Designing a nanobody against a Corynebacterium DUF2218 protein

A surface that mixes charged and greasy side chains poses an awkward problem: a binder has to displace water without leaving buried charges unpartnered. The site considered here, on a DUF2218 domain-containing protein from Corynebacterium, is such a surface, with arginines, histidines and hydrophobic residues on its helices and glutamates in the loops. All the structures and binding effects that follow are computed, and none is measured.

The target sequence: MTASSTARVKTDRPGRYGKQLASHFSTKLQTSWDAESGRGHLTFAGEAIGEVDMVVGDRVLLLHLECDEDALDRLERVVGVHLVRFGTRDGLEVAWRRRGGDEGTRWTAADLEG

The starting nanobody: DVQLVESGGGLVQPGGSLRLSCAASGRIPSDYDMGWFRQAPGKEREFIGAIDLDLGSPYYALSEKGRFTISRDNSKNTLYLQMNSLRPEDTAVYYCAAARDGAHDEDNIDYWGQGTLVTVSS

Predicted complex (target, then binder):
Amino acid sequence: MTASSTARVKTDRPGRYGKQLASHFSTKLQTSWDAESGRGHLTFAGEAIGEVDMVVGDRVLLLHLECDEDALDRLERVVGVHLVRFGTRDGLEVAWRRRGGDEGTRWTAADLEG
Amino acid sequence: DVQLVESGGGLVQPGGSLRLSCAASGRIPSDYDMGWFRQAPGKEREFIGAIDLDLGSPYYALSEKGRFTISRDNSKNTLYLQMNSLRPEDTAVYYCAAARDGAHDEDNIDYWGQGTLVTVSS
């Protein structure tokens, strides 16, 4: 069974953070980033299976997560925590919205592990 | 504080197998990676591979030839390195390591074990 979730990460630097996320995971995952089109992709193939599309919008980084249902919480956390950590100075927040209107997880700097 | 303790090293014949273990004595945050390095006599310490503790996704040095497998205990307190088809050039001290931003870069390691010696000889 598949699940999906989306997030709109407000920032004046969506391309910077999208590229940073793809670059961070490039050692561990299959990733891509195309600065010209403002698009990126992450493929998760370990214990948590799924993929994330990233799209640069007007002062927003758009995230679309598709994954196995049992991977949803974990992948929302992994992506959310990394972006919040990268963007602590800019106060990034990641609030996921799931298919069917359900609220997903929400990540801020206060949620980072020590 | 976190301490990493390797075990399972020893003498093994060429072609043999050995499984190394790394036990963590404290809590390692879930956004850490744990991995393995080795240092042969007279050589620089080199990355073997690691696993992202949150994702459970192992990754290996580009030079790794598929003889080694990294896995972990469900408790996430123990990391394993399964070594197969061992050769004399695999003789080295094997180190467990942990780091927040990936364990592939020796300079970014936050915690090191003391090492366990593996000798591959007839």
């Amino acid at each position: 069974m598949t699940a999906s979730s989306t997030a709109r990460v407000k920032t004046d630097r969506p391309g910077r953070y999208g590229k940073q996320l793809a670059s961070h995971f490039s050692t561990k995952l299959q990733t891509s980033w195309d600065a010209e089109s403002g698009r990126g992709h992450l493929t998760f193939a370990g214990e948590a299976i799924g993929e994330v599309d990233m799209v640069v919008g007007d002062r927003v980084l758009l995230l679309h997560l598709e994954c196995d249902e049992d991977a949803l919480d974990r992948l929302e956390r992994v992506v959310g925590v990394h972006l919040v950590r990268f963007g602590t100075r800019d106060g990034l927040e990641v609030a996921w919205r799931r298919r069917g209107g359900d609220e997903g997880t929400r990540w801020t700097a206060a949620d980072l592990e020590g | 504080d976190v301490q990493l303790v390797e075990s399972g090293g020893g003498l093994v014949q060429p072609g043999g197998s050995l499984r190394l273990s790394c036990a963590a004595s404290g809590r390692i945050p879930s956004d850490y990676d744990m991995g393995w390095f080795r240092q042969a006599p007279g050589k620089e310490r080199e990355f073997i591979g690691a696993i992202d503790l949150d994702l459970g996704s192992p990754y290996y040095a580009l030079s790794e030839k598929g003889r080694f497998t990294i896995s972990r205990d469900n408790s996430k307190n123990t990391l394993y390195l399964q070594m197969n088809s061992l050769r004399p050039e695999d003789t080295a001290v094997y180190y467990c390591a942990a780091a927040r931003d990936g364990a592939h870069d020796e300079d970014n390691i936050d915690y090191w074990g003391q090492g366990t010696l593996v000798t591959v000889s007839s």

Residues are numbered sequentially along each chain, without an antibody numbering scheme. Each mutant is compared with the parent sequence, meaning the best design so far. At the outset, the nanobody has no reliable placement on the target.

What happens with S30R/D54E, in the binding loops CDR1 and CDR2? The pair is predicted to improve binding and becomes the parent sequence. A defined complex appears, in which binder Glu54 forms a salt bridge with target Arg77, lies against Arg74 and Val78, and makes a backbone hydrogen bond to Arg74. Binder Arg30 pairs with target Glu113, though it also rests against the like-charged Arg77. Complementary charges plausibly settle the pose, but neither mutation can be credited alone.

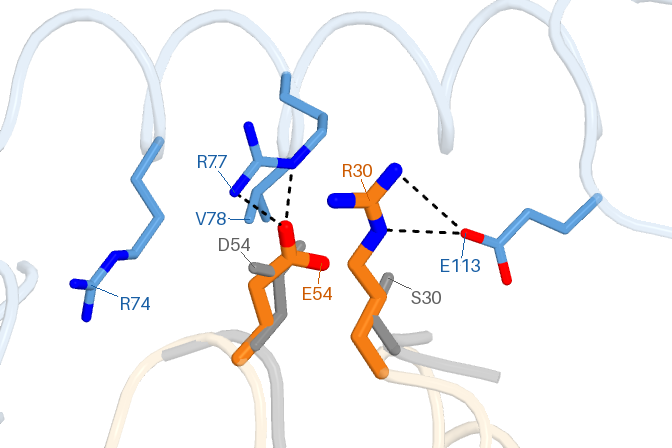
S30R/D54E with target Arg74, Arg77, Val78 and Glu113, showing old side chains in gray, new ones in orange and target residues in blue. In every panel, a dashed line is a polar contact in that particular model; the text follows the consensus of the predictions, so the two can differ.

How does D31S/G56L fare? It underperforms badly in silico and is dropped, with no dependable pose remaining. Serine removes the charge that paired binder Asp31 with target Arg85, while leucine adds bulk where binder Gly56 only grazed target Gly46 and Glu47. Either could be responsible.

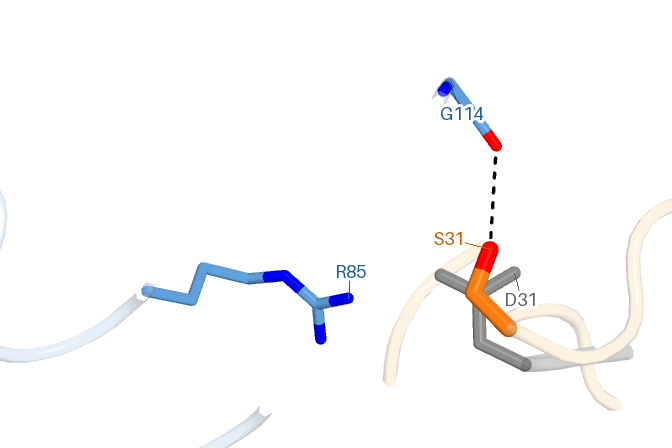
D31S with target Arg85 and Gly114.

What about two isoleucines, S57I/E106I? They are expected to help, and both carry forward. Binder position 57 trades a hydrogen bond to the backbone of target Gly46 for nonpolar contact with Ala45. Position 106, in CDR3, has no lasting target contact before or after. The new packing may outweigh losses elsewhere, including binder Leu55's contacts with target Ala48 and Val78, although removing the charge at 106 could also matter.

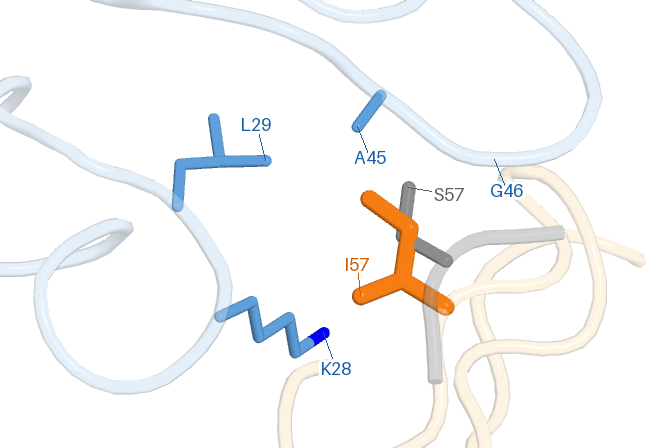
S57I with target Lys28, Leu29, Ala45 and Gly46.

Does D31S/R100Y make a difference? Predicted binding stays about level, so the parent sequence stands. Binder Arg100 sat near the like-charged target Arg85, whereas tyrosine lies against that residue and hydrogen bonds to it. Binder Asp101 also gains contacts with target His24, Lys28 and His82. However, binder position 31 exchanges its salt bridge to Arg85 for a hydrogen bond to Glu113, so gains and losses may cancel.

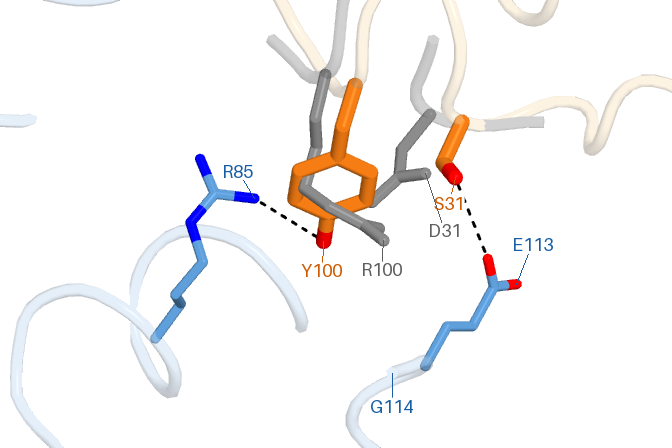
D31S/R100Y with target Arg85, Glu113 and Gly114.

And if the pairing is G56L/R100Y? This is predicted to impair binding severely and is discarded. The nanobody has no convincing placement, leaving no new contacts to inspect. Suspicion falls on G56L, shared with the earlier collapse, but that mutation has not appeared alone.

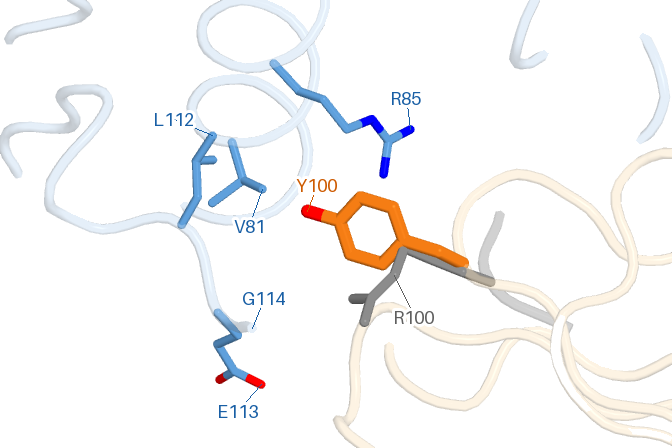
R100Y with target Val81, Arg85, Leu112, Glu113 and Gly114.

What does R100Y/N108G do? It roughly matches the parent sequence in silico and is not kept. Binder Tyr100 again meets target Arg85, Asp101 reaches target His24 and Lys28, and Asp31 gains a salt bridge to target Arg77. Binder position 108 makes no consistent contact either way. The added interactions bring no clear benefit, perhaps partly because Arg100's hydrogen bond to the backbone of target Gly114 is lost.

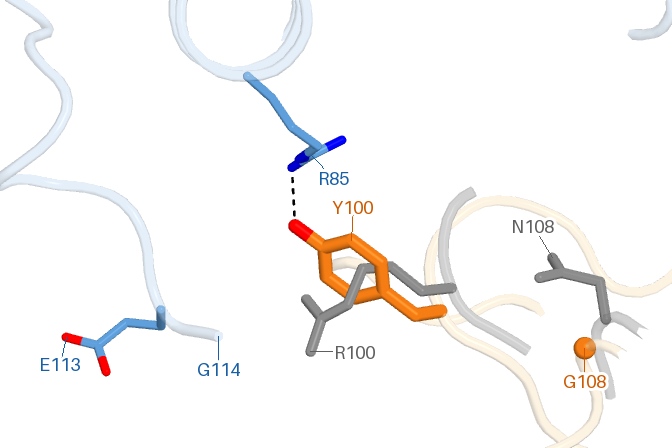
R100Y/N108G with target Arg85, Glu113 and Gly114.

How do the three behave together, as G56L/R100Y/N108G? Binding is expected to change little, and the parent sequence stays. The nanobody shifts, setting its Tyr100 against target Arg85 and Phe86 and its Asp31 against Val81 and His82, while giving up contacts with target Ala45 and Glu47. Binder Leu56 finds no steady partner. Adding N108G thus makes G56L/R100Y tolerable, possibly through loop flexibility, so leucine at 56 is not always ruinous.

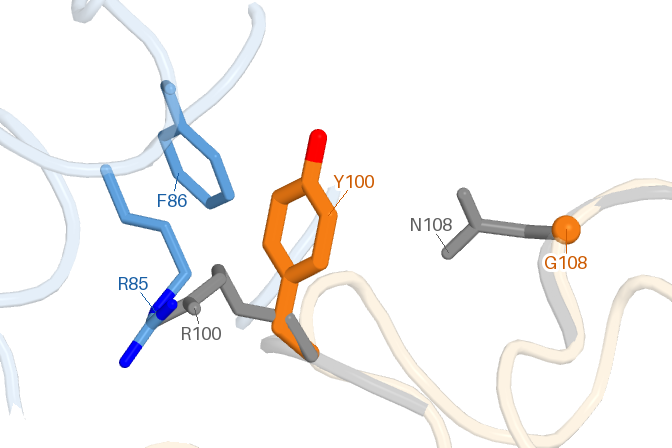
R100Y/N108G with target Arg85 and Phe86, the old binder overlaid on the new pose.

What comes of R100Y/H104N/N108G? This mutant outperforms the parent sequence in silico and replaces it. Binder Tyr100 rests against target Arg85, Asp101 engages target His24 and Lys28, and Asp31 switches its salt bridge from target Arg85 to Arg77. Only H104N separates this from the neutral R100Y/N108G, so it makes the difference in this background. The contacts do not explain why, since histidine and asparagine both merely brush target Thr27.

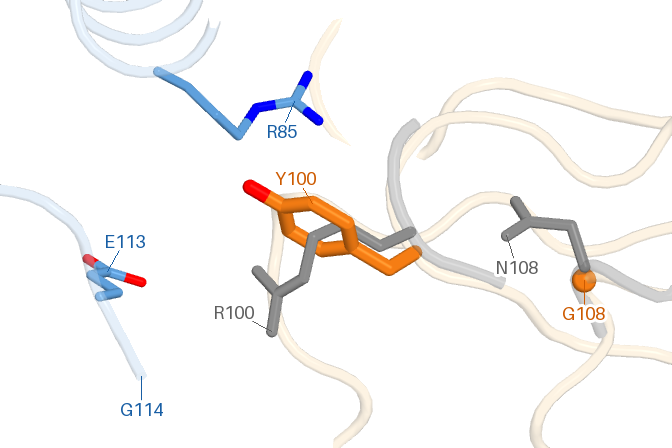
The R100Y/N108G portion of the mutant, with target Arg85, Glu113 and Gly114.

Where does R30E/I57W/D101L lead? It is expected to hurt greatly, loses any reliable pose and is set aside. Binder Asp101 had salt bridges to target Lys28 and Arg85 and hydrogen bonds to His24 and His82, which a leucine side chain cannot make. That is a likely cost, but tryptophan may also crowd target Lys28 and Ala45, and the charge reversal beside target Arg77 adds another unknown.

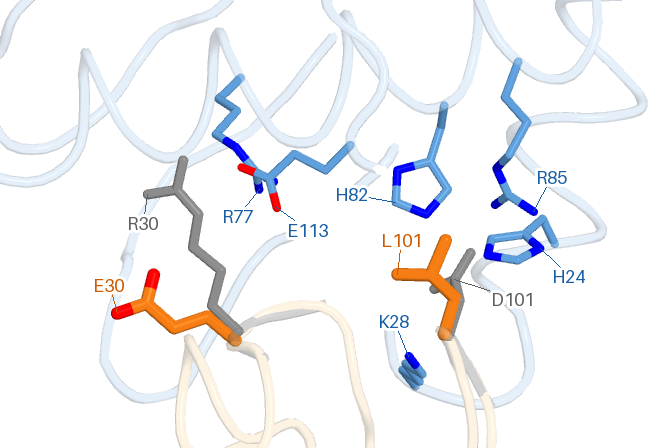
R30E/D101L overlaid on the earlier pose, with target His24, Lys28, Arg77, His82, Arg85 and Glu113.

What is the effect of D31S/P58I? It is predicted to impair binding and is not retained. Binder position 31 loses its salt bridge with target Arg77 and now only skims Glu113, while binder Glu54 loses contact with target Val78. Neither residue at binder position 58 steadily touches the target, though replacing a rigid proline could loosen CDR2.

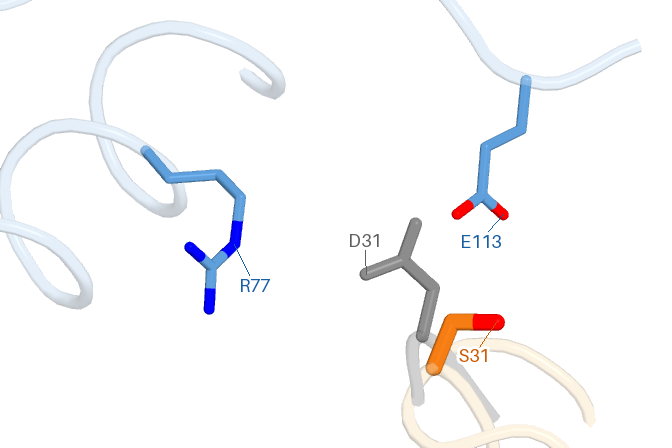
D31S with target Arg77 and Glu113.

How about R30S/D31T/G56E? It underperforms by a wide margin in silico, with no trustworthy pose, and is dropped. The mutant removes both CDR1 side chains that engaged target Arg77, one by packing and one by charge. It also puts an acid near target Glu47, where repulsion may add to the damage.

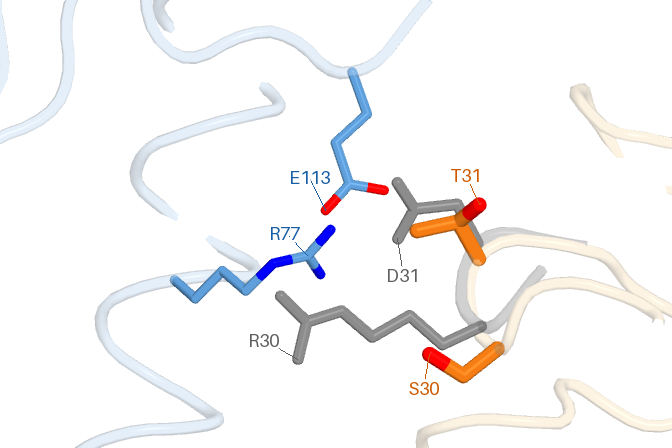
R30S/D31T overlaid on the earlier pose, with target Arg77 and Glu113.

What do two threonines, D52T/L55T, bring? They are predicted to impair binding sharply, leaving the complex undefined and the parent sequence in place. Binder Asp52 had a salt bridge to target Lys28, and Leu55 lay against target Phe44 while bonding backbone to backbone with Glu47. Threonine has neither the charge of the first nor the greasy reach of the second, so both changes may contribute.

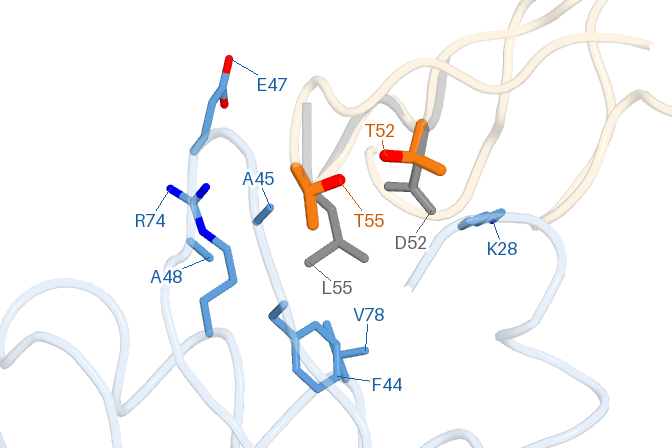
D52T/L55T overlaid on the earlier pose, with target Lys28, Phe44, Ala45, Glu47, Ala48, Arg74 and Val78.

How does L55H/Y100K compare? This pair is expected to hurt badly and is discarded, as no credible pose emerges. Histidine brings polarity to the contact with target Phe44, and lysine replaces an aromatic ring with a positive charge beside target Arg85. Earlier designs held a pose with arginine at 100, so that charge alone is probably not the whole explanation.

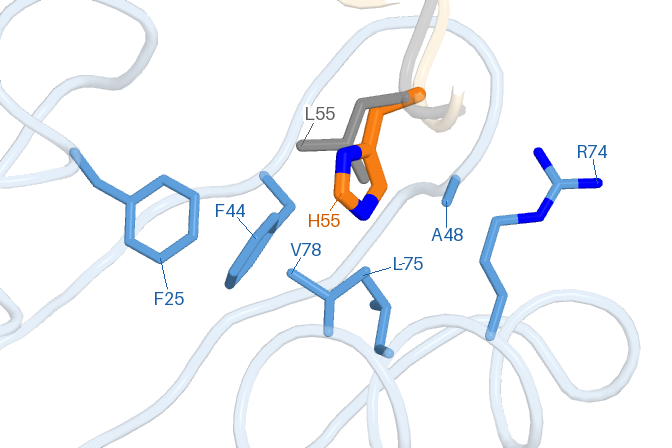
L55H overlaid on the earlier pose, with target Phe25, Phe44, Ala48, Arg74, Leu75 and Val78.

What follows from D52Y/L55E? The mutant heavily underperforms in silico and is not kept. Its placement is uncertain, but tyrosine removes an acidic partner of target Lys28, and glutamate puts a charge where leucine met target Phe44. The results suggest that binder position 55 prefers a hydrophobic residue, although it has only changed alongside other positions.

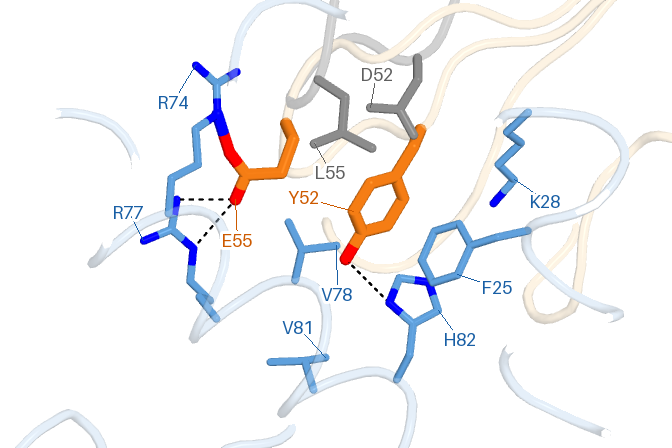
D52Y/L55E with target Phe25, Lys28, Arg74, Arg77, Val78, Val81 and His82.

What about Y100F/D101Y in CDR3? It is predicted to impair binding greatly, with no settled pose, so the parent sequence holds. Phenylalanine keeps the ring that lay against target Arg85, whereas tyrosine at 101 removes the charge shared between target Lys28 and Arg85 and adds bulk. Losing binder Asp101 seems the likelier cause, though the two are not separated.

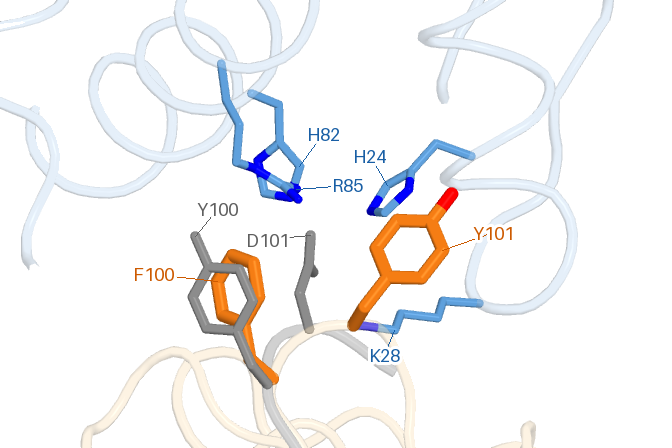
Y100F/D101Y overlaid on the earlier pose, with target His24, Lys28, His82 and Arg85.

And what does D52E/G102V do? It is expected to help, and both mutations are kept. Binder Glu52 still lies against target Lys28, though without the salt bridge, and Val102 loses glycine's faint contact with that lysine. Elsewhere, binder Pro29 and Arg30 gain contacts with target Glu113, Asp31 leaves target Arg77 and the like-charged Glu113 to meet Val81, and Asp101 loses its bond to target His24. The benefit may come indirectly from this resettling of CDR1.

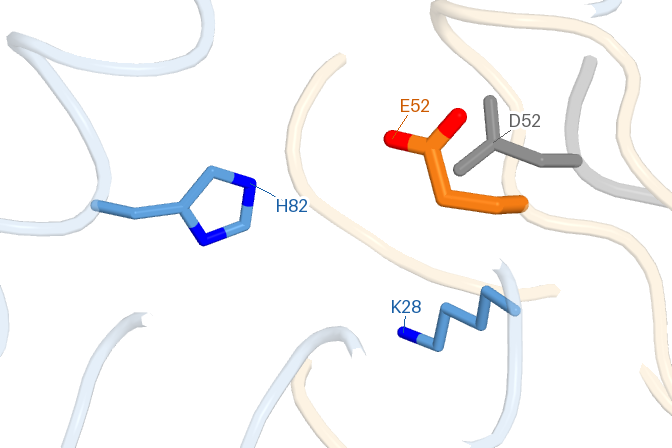
D52E with target Lys28 and His82.

That mutant is the best design overall, carrying S30R/D52E/D54E/S57I/R100Y/G102V/H104N/E106I/N108G. It far outperforms the starting nanobody in silico, and its interface is predicted with moderate confidence.

The final sequence: DVQLVESGGGLVQPGGSLRLSCAASGRIPRDYDMGWFRQAPGKEREFIGAIELELGIPYYALSEKGRFTISRDNSKNTLYLQMNSLRPEDTAVYYCAAAYDVANDIDGIDYWGQGTLVTVSS

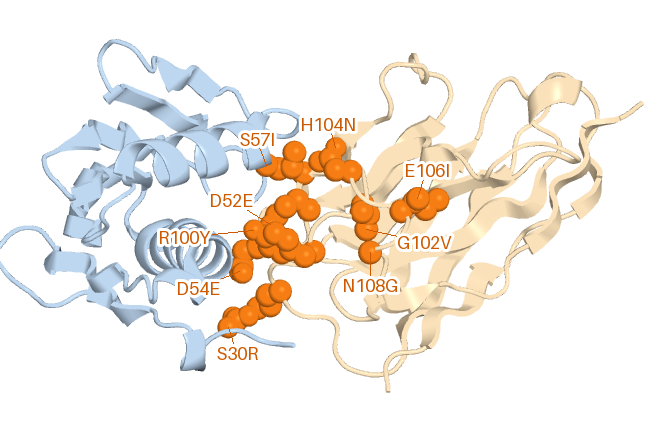
The final complex, with the target in pale blue, the binder in pale orange and side chains that differ from the start as orange spheres.

On this target, the predictions favor acidic binder residues facing the basic side chains: Glu54 at target Arg74 and Arg77, Asp31 at Arg85, and Asp33 at Lys28, with Glu52 alongside. Binder arginines answer the target's acids, with Arg27 and Arg30 at Glu113 and the framework's Arg72 at Glu47.

They also favor nonpolar packing among those charges. Binder Leu55 and Ile57 cover target Leu29, with Ile57 reaching Ala45 and joining binder Tyr59 against Lys28. The ring of binder Tyr100 sits among target His24, His82, Arg85 and Phe86, although it comes with a gain only in combination with other mutations.

The changes to avoid are inferred from combined mutations, so each is tentative. The predictions disfavor polar or charged residues at binder position 55, loss of the acid at 52 or 101, and, in most backgrounds, loss of Asp31 or a larger residue in place of Gly56. The binder they favor keeps hydrophobic side chains at 55 and 57 and surrounds them with charges that complement the target's.